Side-chain swaps in a nanobody against a Lactiplantibacillus sodium:proton antiporter

The target is a sodium:proton antiporter from Lactiplantibacillus, possibly a single domain of it: MGVNSMLSLGIRPGLIASHTIVINDALSYQIRLSKLRLGPDVYRLDIRATTTLGRLTVSHAHYHNFATAQQAFNHQRHQLESH

The starting nanobody, numbered sequentially like the target, is: QVQLVETGGGLVQAGGSLRLSCAASGRTSSIYSMAWFRQAPGTEREFVALILRDGTTVYADSVKGRFVISRDNDKNMAYLQMNSLKSEDTAIYYCGAGTSSGSVSGEGWSGVAYWGQGTQVTVSS

Folding the sequences together gives this model.
């Protein structure tokens, strides 16, 4: 395993996970988990709604631990899928 | 044309409540969605809450559980019940309305066709 083995100690910057929940023709949500390039363990969780008024920010948060960020992503996904 | 007028703003202590109203007049049958946005000095306008004609709502996470949007389609009114107010809720609150019945792909509030002039909400500690 070449360069990727040396990077296995941390997750590469960029999009880690994305999930879209379509409610109807007028509303959908997108949940995105990303790792930021600015620090070794800074993660961003974004939720945006595509609505009749445009693409609106519902939530954004930062985390400094991958496990916590992933837990938050799964929690938010569950919350949106339940409603 | 549609005109939107906000009322109900004012000064309130942290932990208090306010109810904002937005009255639409004119060609109101074209309105599908109504929403509240807010803007504090030195910041970008931010989304607060949206309600569609069928009652579907969307909230910004920062207000979810504290604010409730509602509408009266017969009176062409939208309301924002704001509970458990915090100092960070201090802003000018704007009512917006859109005429599209389907999603709009533009970023931000590109689908808002009509805006009110805004009403000031100030939360003191």
């Amino acid at each position: 395993m070449g360069v990727n083995s040396m990077l296995s100690l941390g997750i590469r910057p960029g999009l880690i996970a994305s999930h879209t929940i379509v409610i109807n023709d007028a509303l959908s949500y997108q949940i995105r988990l990303s790792k930021l390039r600015l620090g070794p363990d800074v993660y961003r969780l974004d939720i945006r709604a595509t609505t009749t008024l445009g693409r609106l920010t519902v939530s954004h948060a930062h985390y400094h631990n991958f496990a916590t960020a992933q837990q938050a992503f799964n929690h938010q996904r569950h919350q949106l899928e339940s409603h | 044309q549609v005109q939107l007028v906000e009322t109900g703003g004012g000064l309130v202590q942290a932990g208090g409540s306010l109810r904002l109203s937005c009255a639409a007049s004119g060609r109101t049958s074209s309105i599908y969605s109504m929403a509240w946005f807010r803007q504090a000095p030195g910041t970008e306008r931010e989304f607060v809450a949206l309600i569609l004609r069928d009652g579907t709502t969307v909230y910004a996470d920062s207000v979810k559980g504290r604010f409730v949007i509602s509408r009266d389609n017969d009176k062409n009114m939208a309301y924002l019940q704001m509970n458990s107010l915090k100092s960070e809720d201090t802003a000018i609150y704007y009512c917006g309305a859109g005429t599209s019945s389907g999603s709009v792909s533009g970023e931000g509030w590109s689908g808002v066709a009509y805006w009110g002039q805004g009403t000031q909400v100030t939360v003191s500690s």

All structures, and all judgments of whether a swap strengthens, weakens or preserves binding, are computed rather than measured.

The first design makes the swap S110G in the binder's CDR3, where Ser110 forms a backbone hydrogen bond with target Leu53. Predicted binding improves, and this design becomes the template, the best so far, on which further swaps are made. Gly110 keeps the bond, binder Phe37 moves from target Leu56 to Leu53, and binder Trp109 now rests against Leu56. Glycine may let the loop bend more comfortably around these leucines.

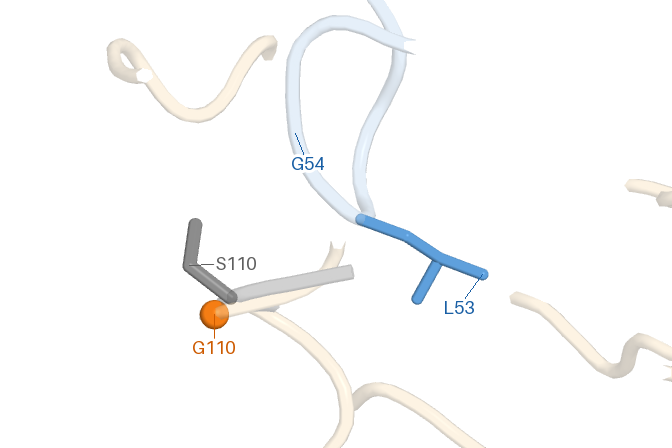
S110G beside target Leu53 and Gly54, with the old side chain gray, the new one orange and target residues blue. Dashes in these pictures mark polar contacts in a single prediction; the description keeps to bonds found in a majority of the models.

E107D shortens a CDR3 glutamate that forms salt bridges with target Arg48 and Arg55 and lies against the latter. The predicted affinity stays where it was, and the template is unchanged. Asp107 keeps the salt bridges but gives up the packing, so the extra length seems to add little.

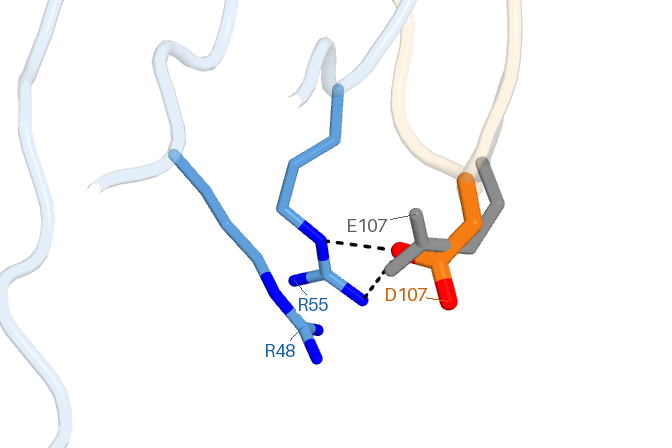
E107D with target Arg48 and Arg55.

The next design is A35T+S100I+G102A+V112R. In CDR1, Ala35 grazes target Leu53; in CDR3, Ser100 and Gly102 lie lightly against the region of target Thr52, and Val112 packs against Leu53. This is probably a much worse binder, and it is dropped. No reliable complex emerges. Placing a charged arginine against a leucine is a plausible cause, but every swap adds bulk and none is tested alone.

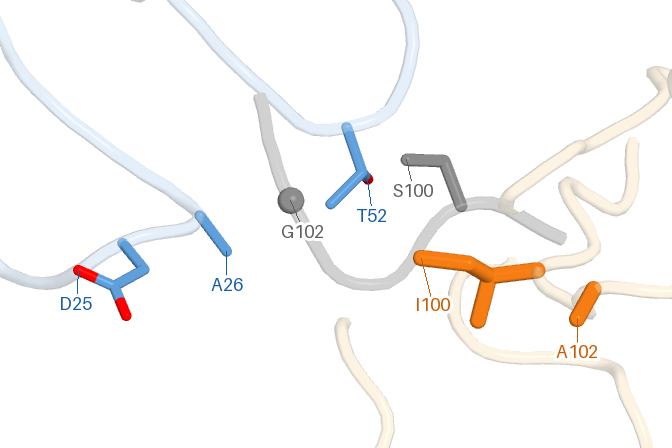
S100I and G102A overlaid on the template's pose, with target Asp25, Ala26 and Thr52.

W109P replaces the CDR3 tryptophan that rests against target Leu56. Relative to the template, it is predicted to give a better binder, and it is carried forward. Pro109 only brushes target Leu53 and Leu56, while binder Phe37 returns to Leu56. Since direct contact shrinks, the benefit may come from proline shaping a stretch of loop that binds through its backbone.

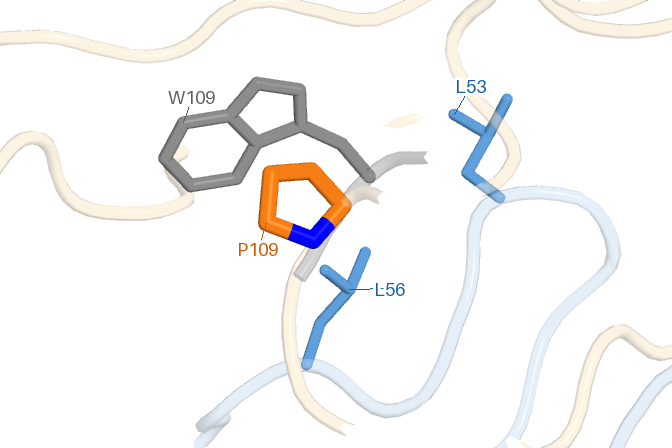
W109P with target Leu53 and Leu56.

L52Y+G102R+S103A+E107A spans CDR2 and CDR3. Binder Leu52 packs against target Thr52, Gly102 lies near target Asp25, Ser103 hydrogen-bonds to the Asp25 backbone, and Glu107 pairs with target Arg48 and Arg55. Modelled binding improves, and all four swaps enter the template. Tyr52 packs against target Ala26 and Thr52 and hydrogen-bonds to their backbones, and Arg102 forms a salt bridge with Asp25. Ala103 retains the backbone bond to Asp25 and packs against target Ala26 and Thr50, while Ala107 gives up the salt bridges. The new contacts around Asp25 and Ala26 may outweigh that loss, though no single swap can be credited.

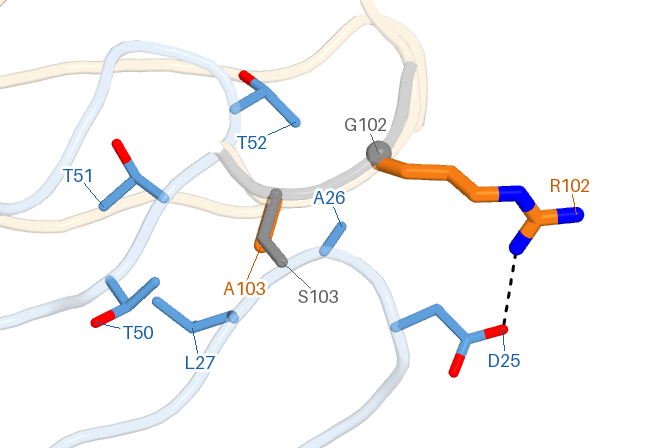
S103A and G102R with target Asp25, Ala26, Thr50 and Thr52.

P109W restores tryptophan in place of the proline that brushes target Leu53 and Leu56. The expected affinity falls, so proline stays. Trp109 again packs against Leu56, yet added contact does not mean better predicted binding. The preference for proline in both backgrounds suggests that loop shape matters more here than hydrophobic area.

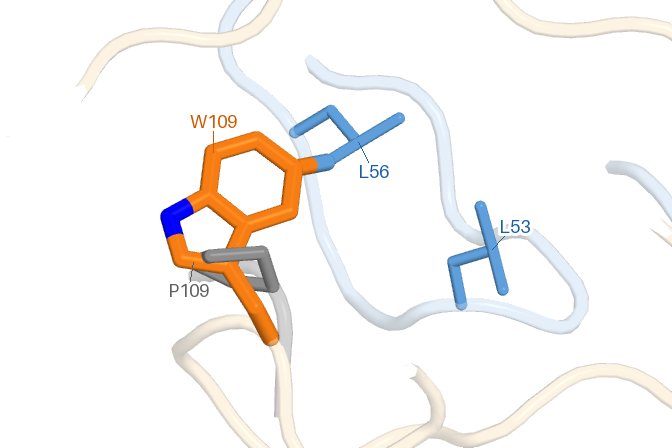
P109W with target Leu53 and Leu56.

S101T+V104I+G106D+G108L enlarges four CDR3 residues. Ser101 skims target Ala26 and Thr52, Val104 bonds to the backbone of target Thr51 and packs against Thr52 and Gly54, and Gly106 and Gly108 bond to the backbone of target Arg55. The result is probably a worse binder and is not kept. The backbone bonds survive, Ile104 trades Thr52 for Leu53, and Leu108 adds packing against target Leu53, Gly54 and Leu56. The contacts do not explain the decline, although replacing the glycines may strain the loop.

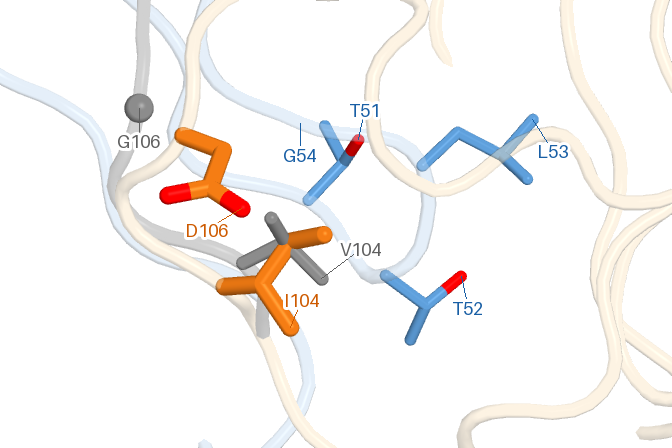
V104I and G106D with target Thr51, Thr52, Leu53 and Gly54.

S33R alters the CDR1 serine that hydrogen-bonds to target Thr52 and packs against Leu53. Compared with the template, it makes a far poorer predicted binder and is discarded. The nanobody no longer takes up a dependable position on the target. This lone swap suggests a snug site that suits a small hydroxyl group and cannot house a long, charged side chain.

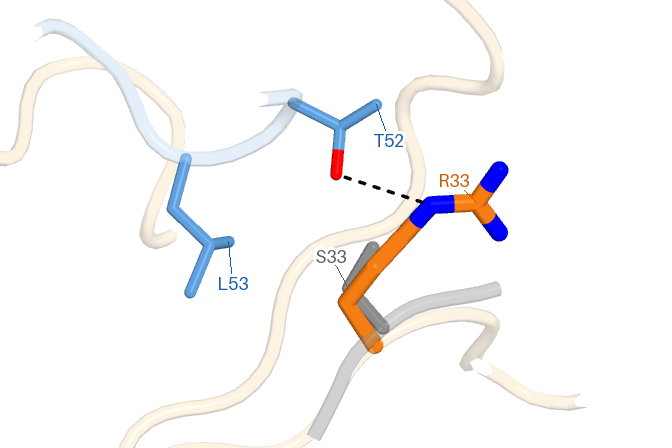
S33R with target Thr52 and Leu53.

S33D+Y52E+Y59R+R102Q changes the binder's Ser33 and Tyr52, which both bond to target Thr52, its Tyr59, which grazes target Val58, and its Arg102, the partner of target Asp25. Predicted binding deteriorates sharply, and the template stands. There is no trustworthy pose to inspect. Removing the salt-bridging arginine while bringing acidic groups near Asp25 is a likely burden, but the effects cannot be separated.

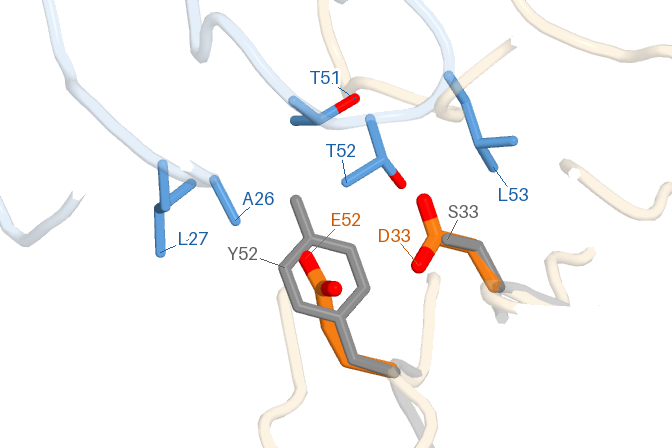
Y52E and S33D overlaid on the template's pose, with target Ala26, Thr51, Thr52 and Leu53.

S101Y puts an aromatic ring on a CDR3 position that skims target Ala26 and Thr52. The computed affinity is about the same, and serine is retained. Tyr101 touches the same residues just as lightly, so its ring probably points away from the interface.

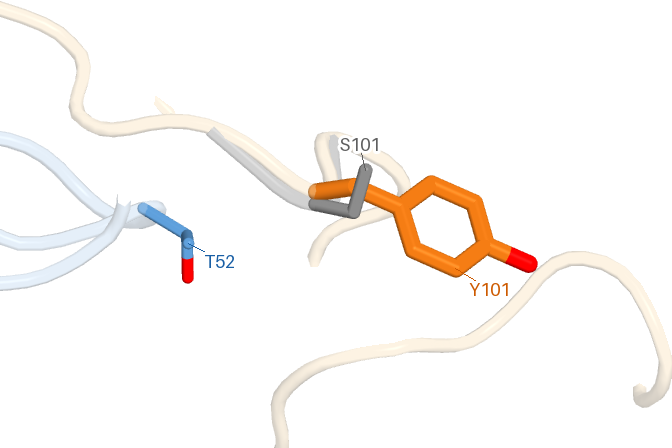
S101Y with target Thr52.

Y59D replaces the CDR2 tyrosine that grazes target Val58. It is probably a neutral change and is not adopted. Asp59 makes the same marginal contact, which suggests that the ring contributes little and that a negative charge is tolerated.

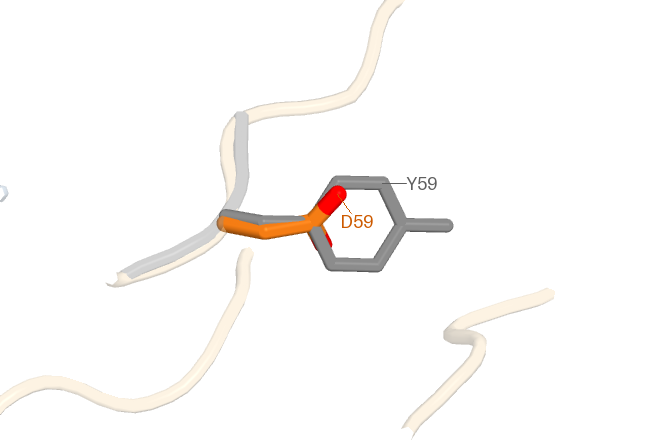
Y59D, with no target residue close enough to be drawn.

Y59I exchanges the same tyrosine, at the fringe of target Val58, for a branched hydrophobic residue. The predicted result is a binder equivalent to the template, which keeps its tyrosine. Ile59 gains no packing, apparently because no target surface lies within easy reach.

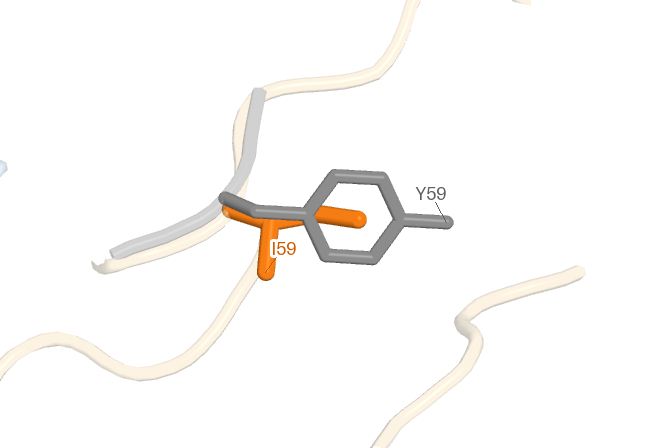
Y59I, with no target residue near enough to appear.

S105Y+P109F+G110S+G111Q falls within CDR3. Ser105 hydrogen-bonds through its backbone to target Arg55, Pro109 brushes target Leu53 and Leu56, and Gly110 and Gly111 bond to the Leu53 backbone. Modelled binding deteriorates, and the swaps are set aside. Tyr105 exchanges its bond for packing against target Thr50. The Leu53 bonds persist and Gln111 adds packing there, but binder Leu50 loses Leu53 and binder Val104 loses target Thr52 and Gly54. Removing Pro109 and Gly110, each favored individually, plausibly unsettles the loop.

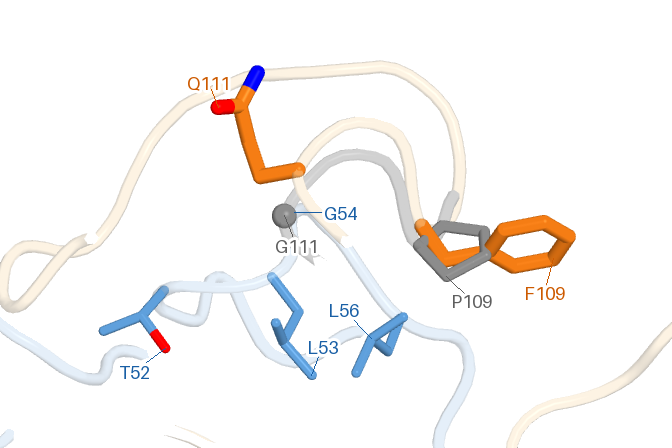
G111Q and P109F with target Thr52, Leu53, Gly54 and Leu56.

V58L+S101Y+S105Y+V112Y replaces the binder's CDR2 Val58, which packs against target Leu27, along with Ser101 near target Thr52, Ser105 bonded to target Arg55, and Val112 against target Leu53. The expected affinity falls steeply, and the design is dropped. Binder Leu58 shifts to target Tyr29 and Val58, Tyr105 meets Thr50, and Tyr112 finds no lasting contact. The Arg102 salt bridge and the backbone bonds from Gly110 and Gly111 disappear. S101Y is neutral alone, so suspicion falls on the others, particularly the bulky ring at 112 beside those glycines.

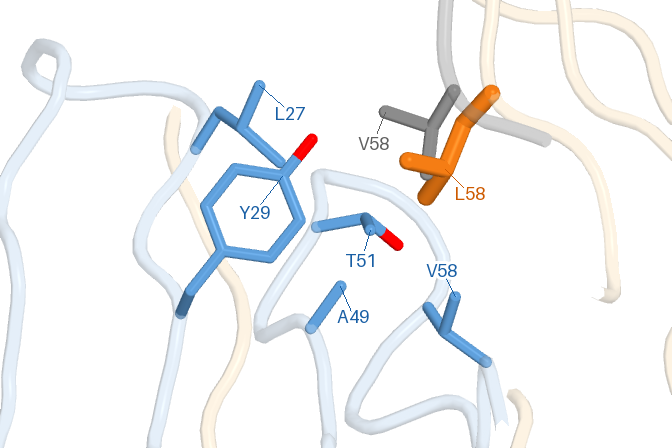
V58L with target Leu27, Tyr29 and Val58.

Y32H+S33E+Y52H+G108D touches all three CDRs. Binder Tyr32, Ser33 and Tyr52 surround target Thr52, and Gly108 bonds to the backbone of target Arg55. This is probably a worse binder, so the template remains. The nanobody shifts on the target: Glu33 hydrogen-bonds to Thr52 and His52 to target Asp25, but His32 loosens and Asp108 loses steady contact. Binder Arg102 and Ala103 also lose their bonds to Asp25. The new polar contacts apparently fail to make up for the original arrangement.

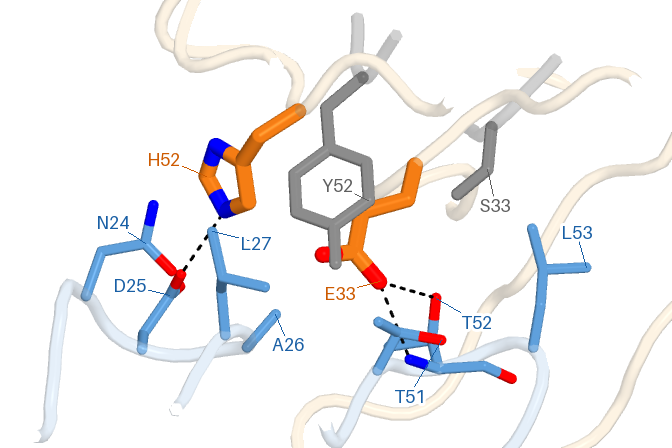
S33E and Y52H with target Asn24, Asp25, Thr51 and Thr52.

Y59N places a small amide where the binder's tyrosine grazes target Val58. Relative to the template, the predicted binder is equivalent, and the swap is not kept. Asn59 stays as peripheral as aspartate and isoleucine do, consistent with a side chain that has little part in the interface.

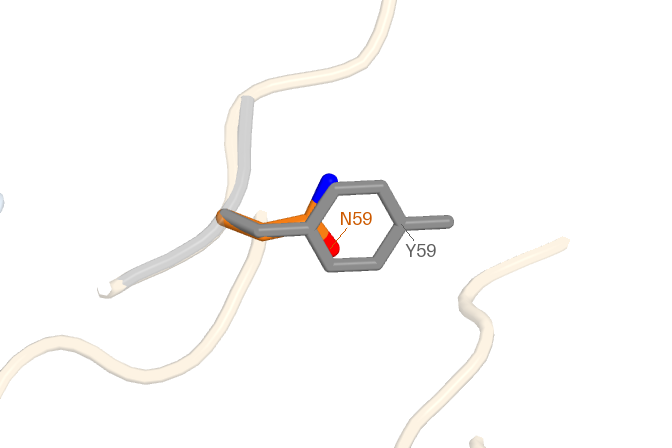
Y59N, with no target residue close enough to be shown.

Y32R+L50I+G98S+R102Y changes binder Tyr32 against target Thr52, Leu50 against target Thr51 and Leu53, Gly98 at the edge of Leu53, and Arg102 opposite target Asp25. Computed binding deteriorates, and the template is retained. Arg32 makes no stable contact, Ile50 loses Thr51, and Tyr102 packs against Asp25 without pairing its charge. Ser98 gains a bond to the Thr52 backbone, while binder Tyr52 loses its own. The lost salt bridge and packing may together account for the decline.

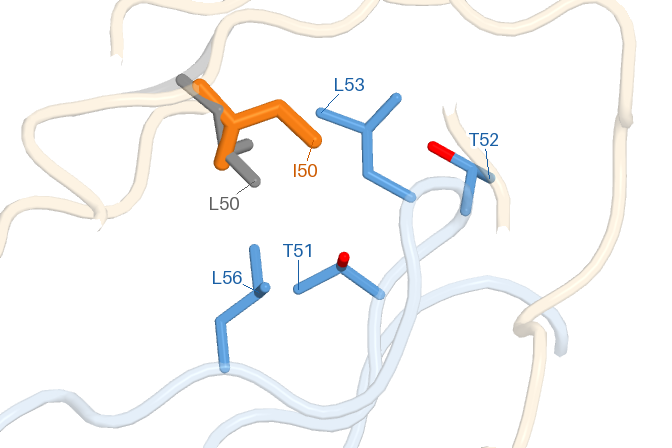
L50I with target Thr51, Thr52, Leu53 and Leu56.

The best design overall carries L52Y+G102R+S103A+E107A+W109P+S110G. It is predicted to bind far better than the starting nanobody, with a confidently modelled interface.

Its sequence is: QVQLVETGGGLVQAGGSLRLSCAASGRTSSIYSMAWFRQAPGTEREFVALIYRDGTTVYADSVKGRFVISRDNDKNMAYLQMNSLKSEDTAIYYCGAGTSSRAVSGAGPGGVAYWGQGTQVTVSS

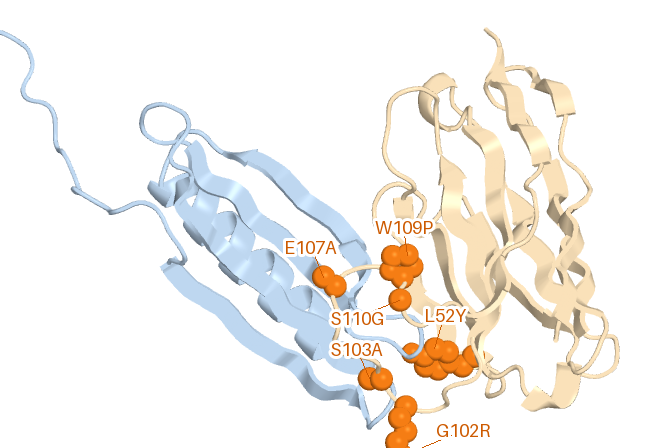
The final complex, with the target pale blue, the binder pale orange and side chains that differ from the start as orange spheres.

The predictions favor a binder whose CDR3 backbone pairs with the target from Thr51 to Arg55, through Val104, Ser105, Gly106, Gly108, Gly110 and Gly111, and with Asp25 through Ala103. Proline at 109 and glycine at 110 have the most direct support. Target Leu53 and Leu56 are covered by hydrophobic binder residues, Leu50 and Val112 on the former and framework Phe37 and Phe47 on the latter. Further out, binder Val58 meets target Leu27, and binder Asp61 bonds to target Val58 and Ser59.

Around target Asp25, Ala26 and Thr52, the predictions favor a small hydroxyl at binder position 33, tyrosines at 32 and 52, and a positive charge at 102, although the evidence for the last three comes from combined swaps. Salt bridges from position 107 appear dispensable, and positions 59 and 101 tolerate the single swaps tried without predicted gain. The changes to avoid are arginine at 33, tryptophan at 109 and, less certainly, other charged residues at 33, large side chains at 112 and replacement of the backbone-bonding CDR3 glycines.